# Antibody Fv variants against a HicA family toxin

The target is a bacterial HicA family toxin from a type II toxin-antitoxin system. The site combines a helical face near its C-terminus with neighboring strands and loops.

Target sequence: MTKSRKLLDRIRNNPKAVSFDDLDKALRDCGFTRRQPRGGSSHYFYTYGEQTLSVPYKRPYVREIYVKHALALIEQAMEEDV

Starting Fv: VH: EVQLVQSGAEVKKPGASVKVSCKASGYTFRYYFYHWVRQAPGQGLEWIGYIYPKYGWITYRRKFQGRVTMTADTSTSTVYMELSSLRSEDTAVYYCARGERGTFPGTLAYWGQGTLVTVSS VL: DVQVTQSPSSLSASVGDRVTITCRSSQSVLNNLGKDLLSWYLHKPGKAPQLLIYEASTRASGVPDRFSGSGSGTDFTLTISSLQPEDFATYYCQQDGDPPFTFGQGTKVEIK

Modelled complex:
């Protein structure tokens, strides 16, 4: 819990500087299921219930708007479960 | 139902500031992106920026950087846009808008009724 | 910044006509899900804009099926298959894939 909360806090505080690995861990820690990329694709596919998200693998950072979208989806998905 | 209700019309002099409010109801306020868009007379729609209240994320269109301030008050479910150093070309109807659940942040599914701001000497 | 340009700036049409409006973006608006992040809005004087189409081709809730969106990459089209009296308005496209979320200049659809 503490490590997971610290990761989410770091991402939300600086969404411009988020690695793919950090975003992937945040999504999976919040219950999103990752699927393998389809042949040659650099995009990883995530699902939580009916919510879907694709995140491009990119170094050093994922583009800010994708990070913000992912975190907003996490919040919206968790609100629905309450 | 999702509702966005904006503050009333304003008349301002050049050099003044205006603060427009947008009160949300019918849903949990802080989990959505709120945008401001304006339309000057005889002109098209112009995107100003957004705020995400939960995390305080803000992005302004470069043209407005330094003159616009967006804030949110979770306790009253209200977002604000303040525009300073007003000029006559800032005369416009100002809209707040919210995205749809699950969509990319820039899709504007719900709109307030608009607030006319008139800047005249 | 991504610019979007609409064509035509205005048009005159009769009820029942098929109307086509085009939108071109200066850069691809394709997102990470293989979806084009382009939206269409209807705007009438004195009213708030209304979302018609998002992700290039998905109709918003409650929007009649006479409205359809198509296109990909940089070239997009809004089609009204049979124009109704309530459809006389100004239409805007918007790229919503990367801030600033810019609008086209608008297309005014007038009677006759």
């Amino acid at each position: 819990m503490t490590k997971s909360r610290k990761l989410l806090d770091r991402i939300r505080n600086n969404p411009k500087a988020v690695s793919f690995d950090d975003l992937d861990k945040a999504l999976r820690d919040c219950g999103f299921t990752r699927r393998q990329p389809r042949g040659g694709s650099s995009h990883y596919f995530y699902t939580y219930g009916e919510q879907t998200l694709s995140v491009p693998y990119k170094r050093p950072y994922v583009r800010e708007i994708y990070v913000k979208h992912a975190l907003a989806l996490i919040e919206q998905a968790m609100e629905e479960d309450v | 139902e999702v509702q966005l209700v904006q503050s009333g019309a304003e008349v301002k002099k050049p050099g003044a500031s205006v603060k427009v409010s947008c009160k949300a109801s019918g849903y949990t306020f802080r989990y959505y992106f709120y945008h401001w868009v304006r339309q000057a007379p005889g002109q098209g729609l112009e995107w100003i920026g957004y705020i995400y209240p939960k995390y305080g994320w803000i992005t302004y269109r470069r043209k407005f950087q330094g003159r616009v301030t967006m804030t949110a008050d979770t306790s009253t479910s209200t977002v604000y846009m303040e525009l300073s150093s007003l000029r006559s070309e800032d005369t416009a109807v100002y809209y707040c808008a919210r995205g749809e659940r699950g969509t990319f942040p820039g899709t504007l599914a719900y709109w307030g009724q608009g607030t006319l701001v008139t800047v005249s000497s | 910044d991504v610019q979007v340009t609409q064509s035509p700036s205005s048009l005159s049409a009769s009820v029942g006509d098929r109307v086509t409006i085009t939108c071109r973006s200066s850069q691809s608006v394709l997102n990470n899900l293989g979806k084009d992040l382009l939206s269409w809005y209807l705007h009438k004087p004195g009213k708030a804009p209304q979302l018609l189409i998002y992700e290039a081709s998905t109709r918003a809730s409650g929007v009649p099926d006479r409205f359809s969106g198509s296109g990909s990459g940089t070239d997009f089209t809004l089609t009204i298959s049979s124009l109704q009296p309530e459809d006389f308005a100004t239409y805007y496209c918007q790229q919503d894939g990367d801030p600033p979320f810019t609008f086209g200049q608008g297309t005014k659809v007038e009677i006759k």

Binder residues are marked HC (heavy chain) or LC (light chain), and unmarked residues belong to the target. Numbering is sequential along each chain and follows no antibody scheme. All structures and outcomes come from computation, with none measured experimentally. Each variant is built on and compared with the running best, initially the starting Fv.

## 1. HC G102V

HC Gly102, in CDR-H3, hydrogen-bonds to Gln76 through its backbone. Valine here is predicted to destabilize the complex. The variant cannot be placed reliably on the target, so strain from a β-branched side chain is only a possible explanation.

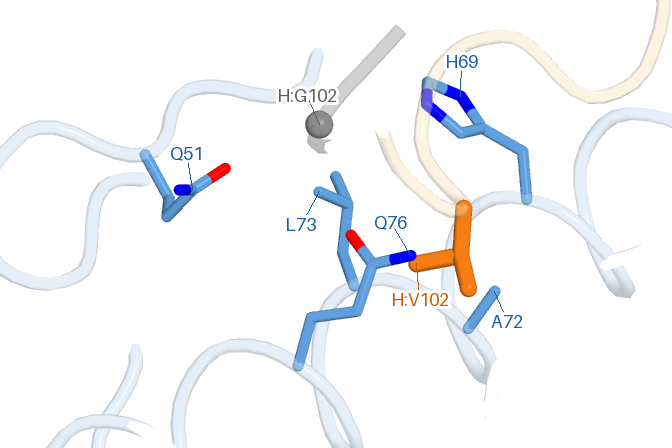
HC G102V overlaid on the earlier pose near His69, Leu73 and Gln76, with the old residue gray, the new one orange and target residues blue. Each close-up shows one of several predicted models, with close polar atoms joined by dashes; the description keeps to bonds found in a majority of the models.

## 2. HC T28A

HC Thr28, in CDR-H1, forms a hydrogen bond with Glu79. Alanine leaves predicted binding essentially unchanged and is not kept. It makes no lasting target contact, suggesting that the bond contributes little.

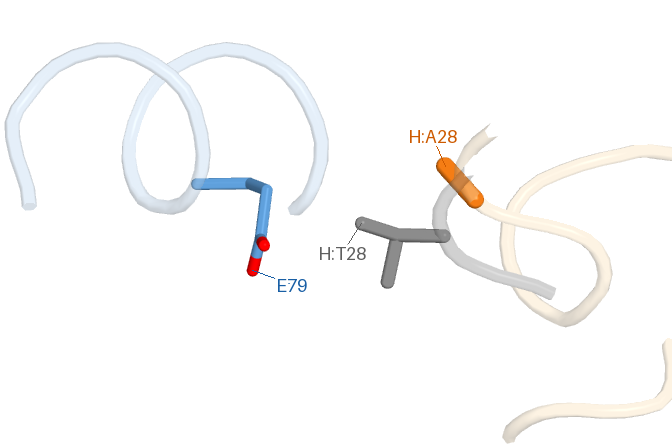
HC T28A beside Glu79.

## 3. HC G102N

Asparagine replaces HC Gly102, whose backbone bonds to Gln76. Predicted stability is about the same, and glycine stays. The asparagine grazes Gln51 and Leu73, while HC Arg101 gains a hydrogen bond to Gln76 and LC Asp98 packs against Arg63. Since a side chain is tolerated, valine's shape or nonpolar character probably matters more than its size.

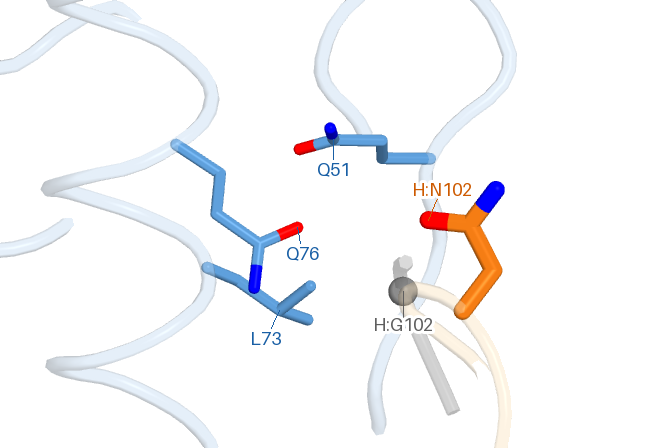
HC G102N with Gln51, Leu73 and Gln76.

## 4. LC D98W

LC Asp98, in CDR-L3, forms a salt bridge with Arg63. Tryptophan is predicted to impair binding. No dependable pose emerges, but a bulky neutral ring cannot preserve the charge pairing, which is a likely cause.

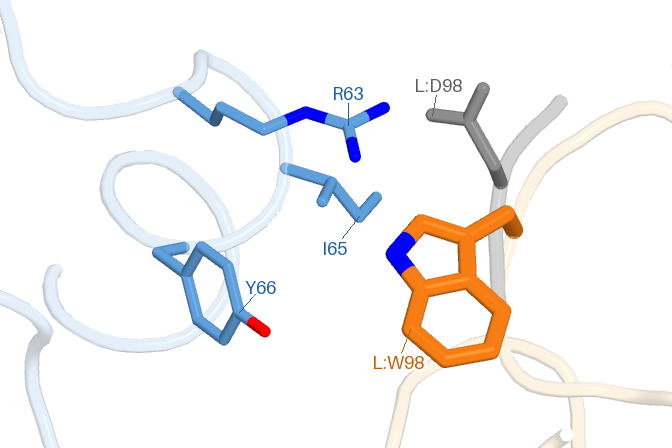
LC D98W near Arg63, Ile65 and Tyr66.

## 5. HC Y50F

HC Tyr50, in CDR-H2, hydrogen-bonds to Lys68. Removing its hydroxyl is predicted to destabilize the complex. The remaining ring rests against Ile65, which apparently does not compensate for the lost bond to the lysine.

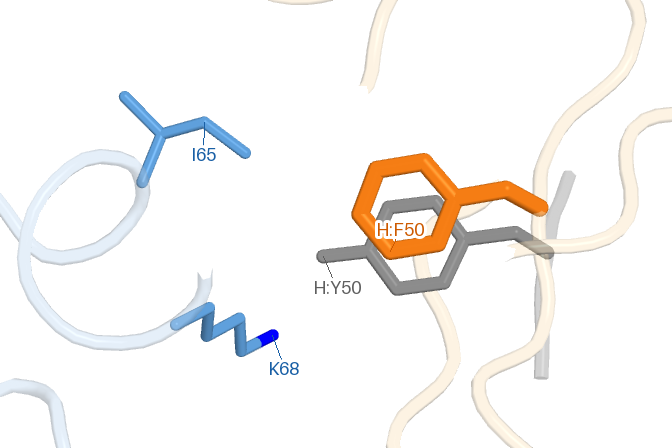
HC Y50F with Ile65 and Lys68.

## 6. HC Y31L

HC Tyr31, in CDR-H1, lies against Glu75 and Glu79 and bonds to Gln76 through its backbone. Leucine is predicted to improve binding, and this variant becomes the running best. It retains those contacts and adds packing against Gln76, perhaps because a smaller aliphatic side chain fits closer to the helix.

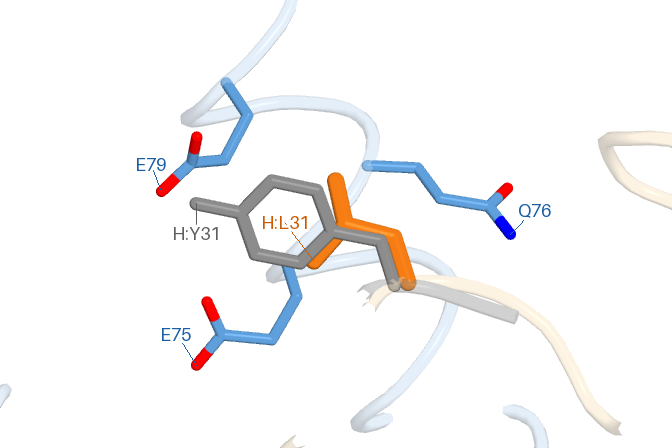
HC Y31L alongside Glu75, Gln76 and Glu79.

## 7. HC R101L

In the running best, HC Arg101 of CDR-H3 contacts Gln51, Gln76 and Glu80, with a hydrogen bond to the Gln76 backbone and a salt bridge to Glu80. Exchanging it for leucine is predicted to stabilize the complex, and the edit is carried forward.

The leucine packs against Ala72 and Leu73, and its backbone bonds to His69. HC Tyr32 gains a hydrogen bond to Gln76 and LC Phe101 meets Ile65, while HC Leu31 loses its Gln76 contacts and HC Gly102 loses a backbone bond to His69. Covering a nonpolar patch plausibly outweighs the salt bridge, although the surrounding rearrangement may contribute.

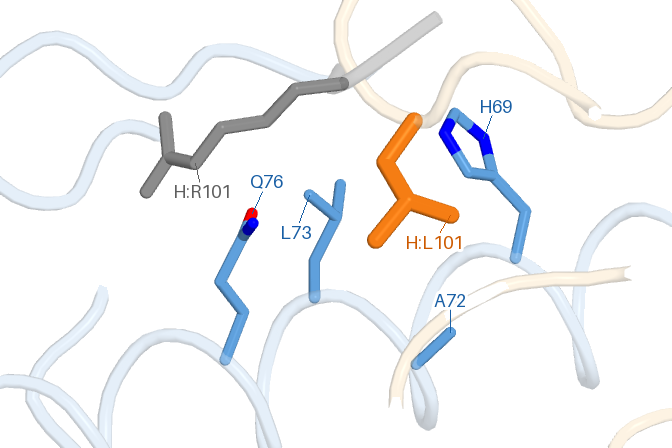
HC R101L near His69, Ala72, Leu73 and Gln76, with the previous binder overlaid on the new pose.

## 8. LC D98Y

Tyrosine replaces LC Asp98, the salt-bridge partner of Arg63. The edit is predicted to impair binding. The ring packs against Arg63 without pairing its charge, and contacts elsewhere with Ile65, Leu73 and Gln76 disappear. Both aromatic replacements thus point to a preference for the small acidic side chain.

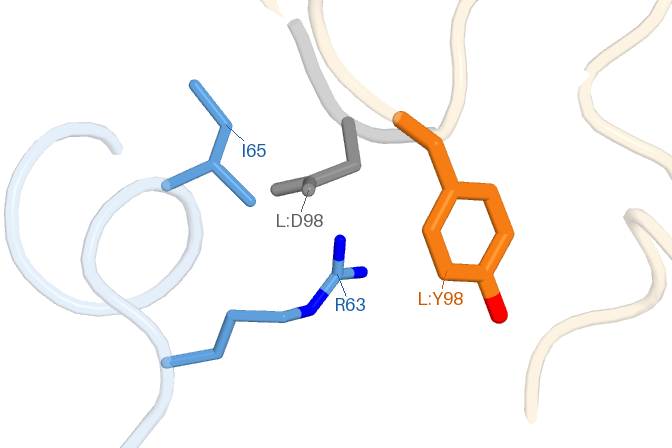
LC D98Y with Arg63 and Ile65.

## 9. HC Y32F

HC Tyr32, in CDR-H1, now hydrogen-bonds to Gln76. Phenylalanine has no appreciable effect on predicted binding, so tyrosine remains. The ring only brushes Gln76, and HC Leu101 loses contact with Leu73. Unlike the hydroxyl of HC Tyr50, this one appears dispensable.

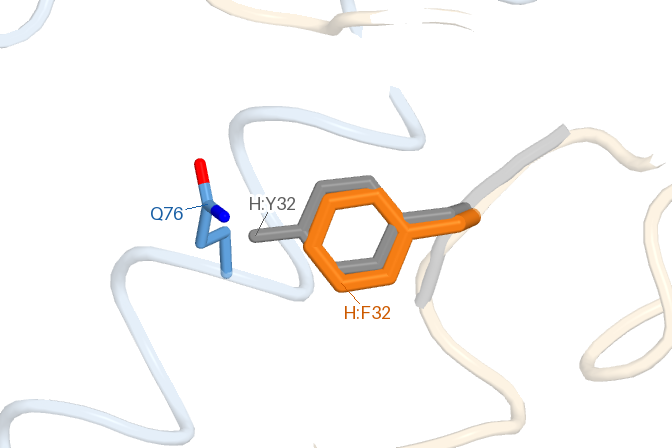
HC Y32F beside Gln76.

## 10. HC F104S

HC Phe104, in CDR-H3, sits against Ile65, Tyr66 and His69. Serine is predicted to destabilize the complex. It scarcely reaches His69, and HC Leu101 parts from Leu73. A small polar group probably leaves this largely hydrophobic and aromatic patch uncovered.

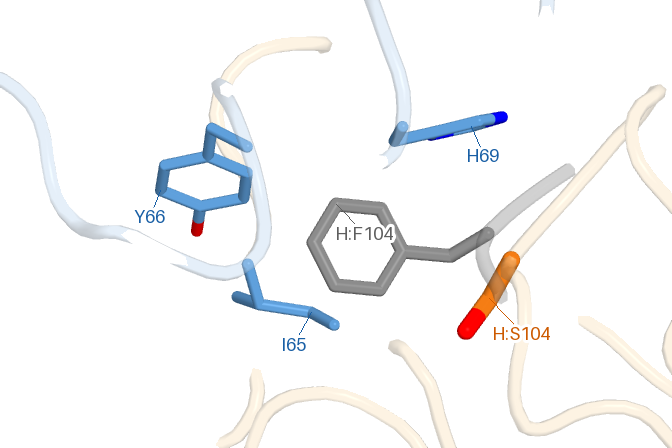
HC F104S with Ile65, Tyr66 and His69.

## 11. HC F104R

Arginine takes the place of the HC Phe104 ring that covers Ile65, Tyr66 and His69. This is predicted to impair binding severely. The arginine finds no stable partner, HC Phe33 shifts from Ala72 to His69, and the bonds from HC Tyr50 to Lys68 and HC Leu101 to His69 are lost. A long, charged side chain seems to disturb the neighboring interface as well.

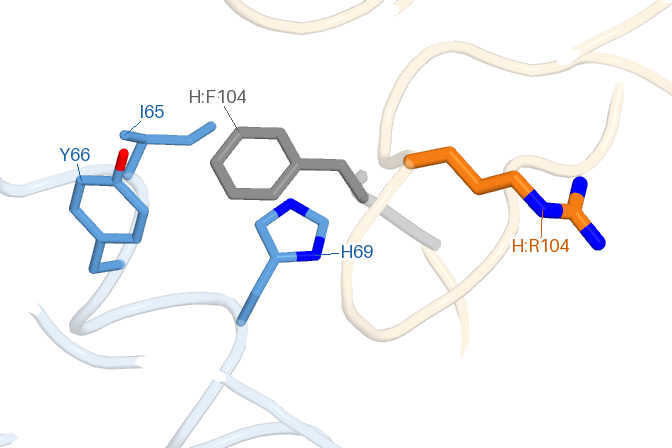
HC F104R with Ile65, Tyr66 and His69.

## 12. HC F104E

Glutamate brings a negative charge to where HC Phe104 meets the same patch. The variant is predicted to destabilize the complex greatly. The glutamate only skims His69, and although the HC Thr103 backbone gains a bond to that residue, contacts elsewhere with Ile65, Leu73 and Gln76 vanish. Both charges fare worse than serine, consistent with a cost for burying charge on top of lost packing.

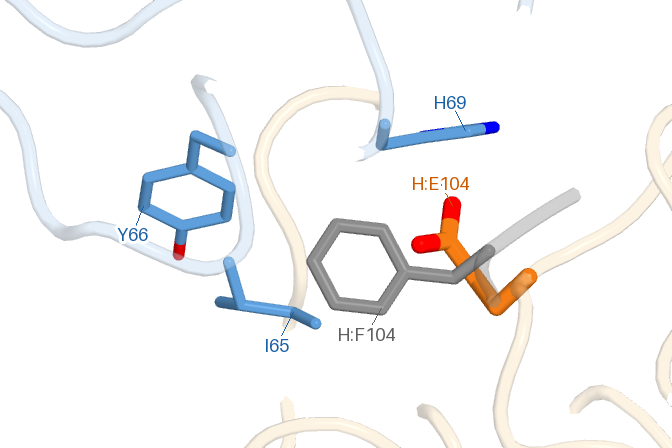
HC F104E with Ile65, Tyr66 and His69.

## 13. HC W57T

HC Trp57, in CDR-H2, packs against Arg12, Pro15, Lys68 and Leu71 and hydrogen-bonds to the Arg12 backbone. Threonine is predicted to impair binding sharply. The resulting pose is too uncertain to assign contacts, but threonine is presumably too small to bridge the two target segments that the indole spans.

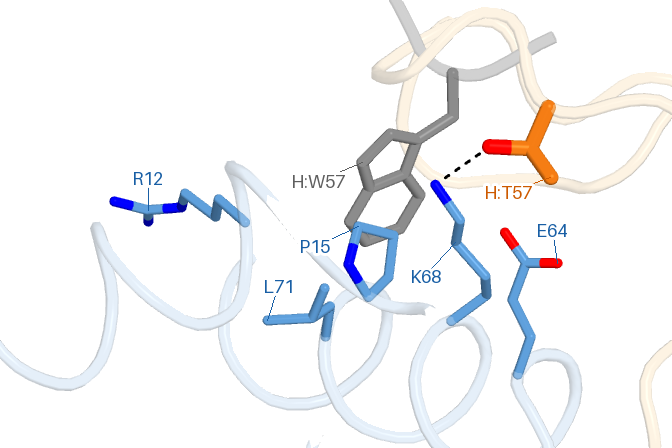
HC W57T among Arg12, Pro15, Lys68 and Leu71.

## 14. LC G97I

LC Gly97, in CDR-L3, makes only marginal contact with Arg63 and Ile65. Isoleucine is predicted to destabilize the complex. Its contacts are equally marginal. HC Leu101 loses Leu73, but this also occurs in the neutral HC Y32F variant, so the contacts do not explain the result.

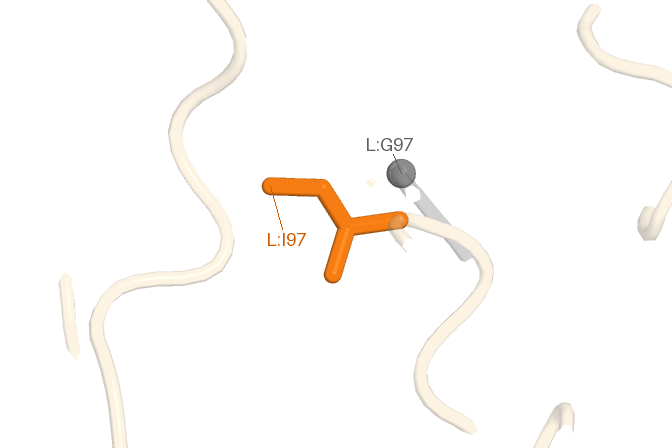
LC G97I, with no target residue near enough to be drawn.

## 15. LC N32L

LC Asn32, in CDR-L1, lies against His43 and Pro56 and bonds to His43 through its backbone. With leucine, predicted stability hardly changes, and the edit is not adopted. The leucine rests on Ser54, LC Leu30 reaches Arg63, and HC Leu101 leaves Leu73. These gains and losses may roughly cancel.

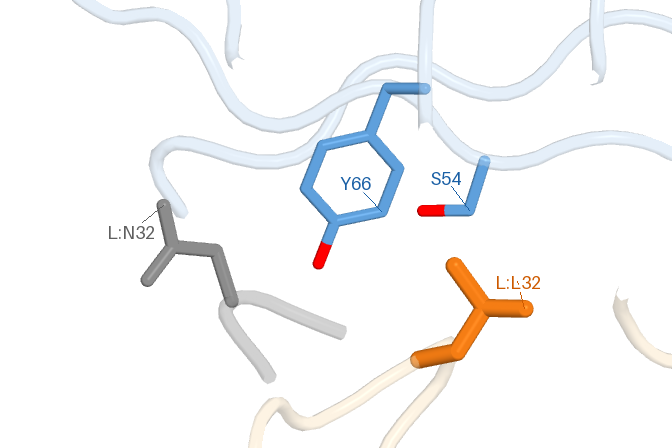
LC N32L near Ser54 and Tyr66, with the previous binder overlaid on the new pose.

## 16. LC L30F

LC Leu30, in CDR-L1, has no persistent target contact in the running best. Phenylalanine is predicted to improve binding substantially and is carried forward. Its ring packs against Arg63, the LC Asn31 backbone bonds to Tyr66, and LC Asn32 bonds to both the backbone and side chain of Ser54. A cation–π interaction with the arginine may help position the loop for these hydrogen bonds.

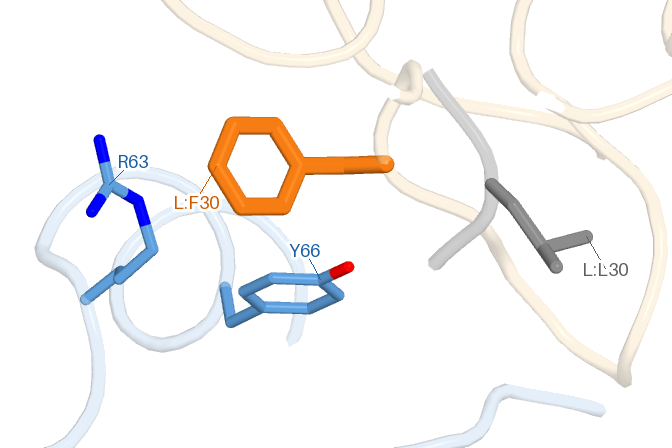
LC L30F near Arg63 and Tyr66, with the previous binder overlaid on the new pose.

## 17. HC R30T

HC Arg30, in CDR-H1, does not consistently touch the target. Threonine is predicted to leave binding much as it is, and arginine is retained. The new side chain also lacks a partner, which likely accounts for the neutral result.

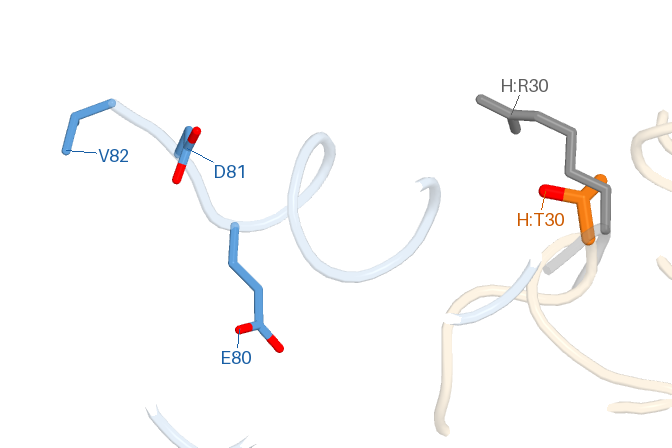
HC R30T with Glu80, Asp81 and Val82.

## The best design and the target's preferences

The best design carries HC Y31L, HC R101L and LC L30F, which together are predicted to improve binding greatly over the starting Fv.

Final Fv: VH: EVQLVQSGAEVKKPGASVKVSCKASGYTFRLYFYHWVRQAPGQGLEWIGYIYPKYGWITYRRKFQGRVTMTADTSTSTVYMELSSLRSEDTAVYYCARGELGTFPGTLAYWGQGTLVTVSS VL: DVQVTQSPSSLSASVGDRVTITCRSSQSVFNNLGKDLLSWYLHKPGKAPQLLIYEASTRASGVPDRFSGSGSGTDFTLTISSLQPEDFATYYCQQDGDPPFTFGQGTKVEIK

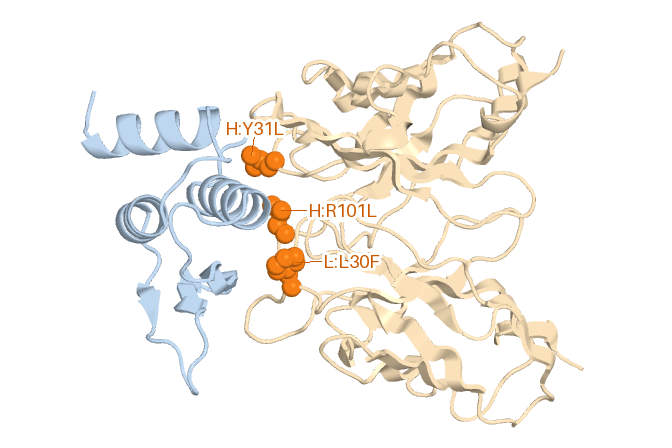
The final complex, with the target pale blue, the binder pale orange and the side chains from HC Y31L, HC R101L and LC L30F as orange spheres.

The predictions favor a binder that covers the target's helical face with aromatic and aliphatic side chains. The clearest anchors are HC Trp57, spanning Arg12, Pro15, Lys68 and Leu71, and HC Phe104, covering Ile65, Tyr66 and His69. Along Ala72 and Gln76, leucine is preferred to arginine at HC position 101 and to tyrosine at HC position 31.

The basic residues of the site favor specific partners. Lys68 suits the hydroxyl of HC Tyr50, while Arg63 suits both an acid at LC position 98 and an aromatic ring at LC position 30. The edits tried at HC positions 28, 30 and 32 and LC position 32 make little predicted difference.

The predictions argue most strongly against either charge at HC position 104 and against shrinking HC Trp57. They also disfavor serine at HC position 104, aromatic replacements for LC Asp98, loss of the HC Tyr50 hydroxyl, and β-branched residues in place of HC Gly102 or LC Gly97.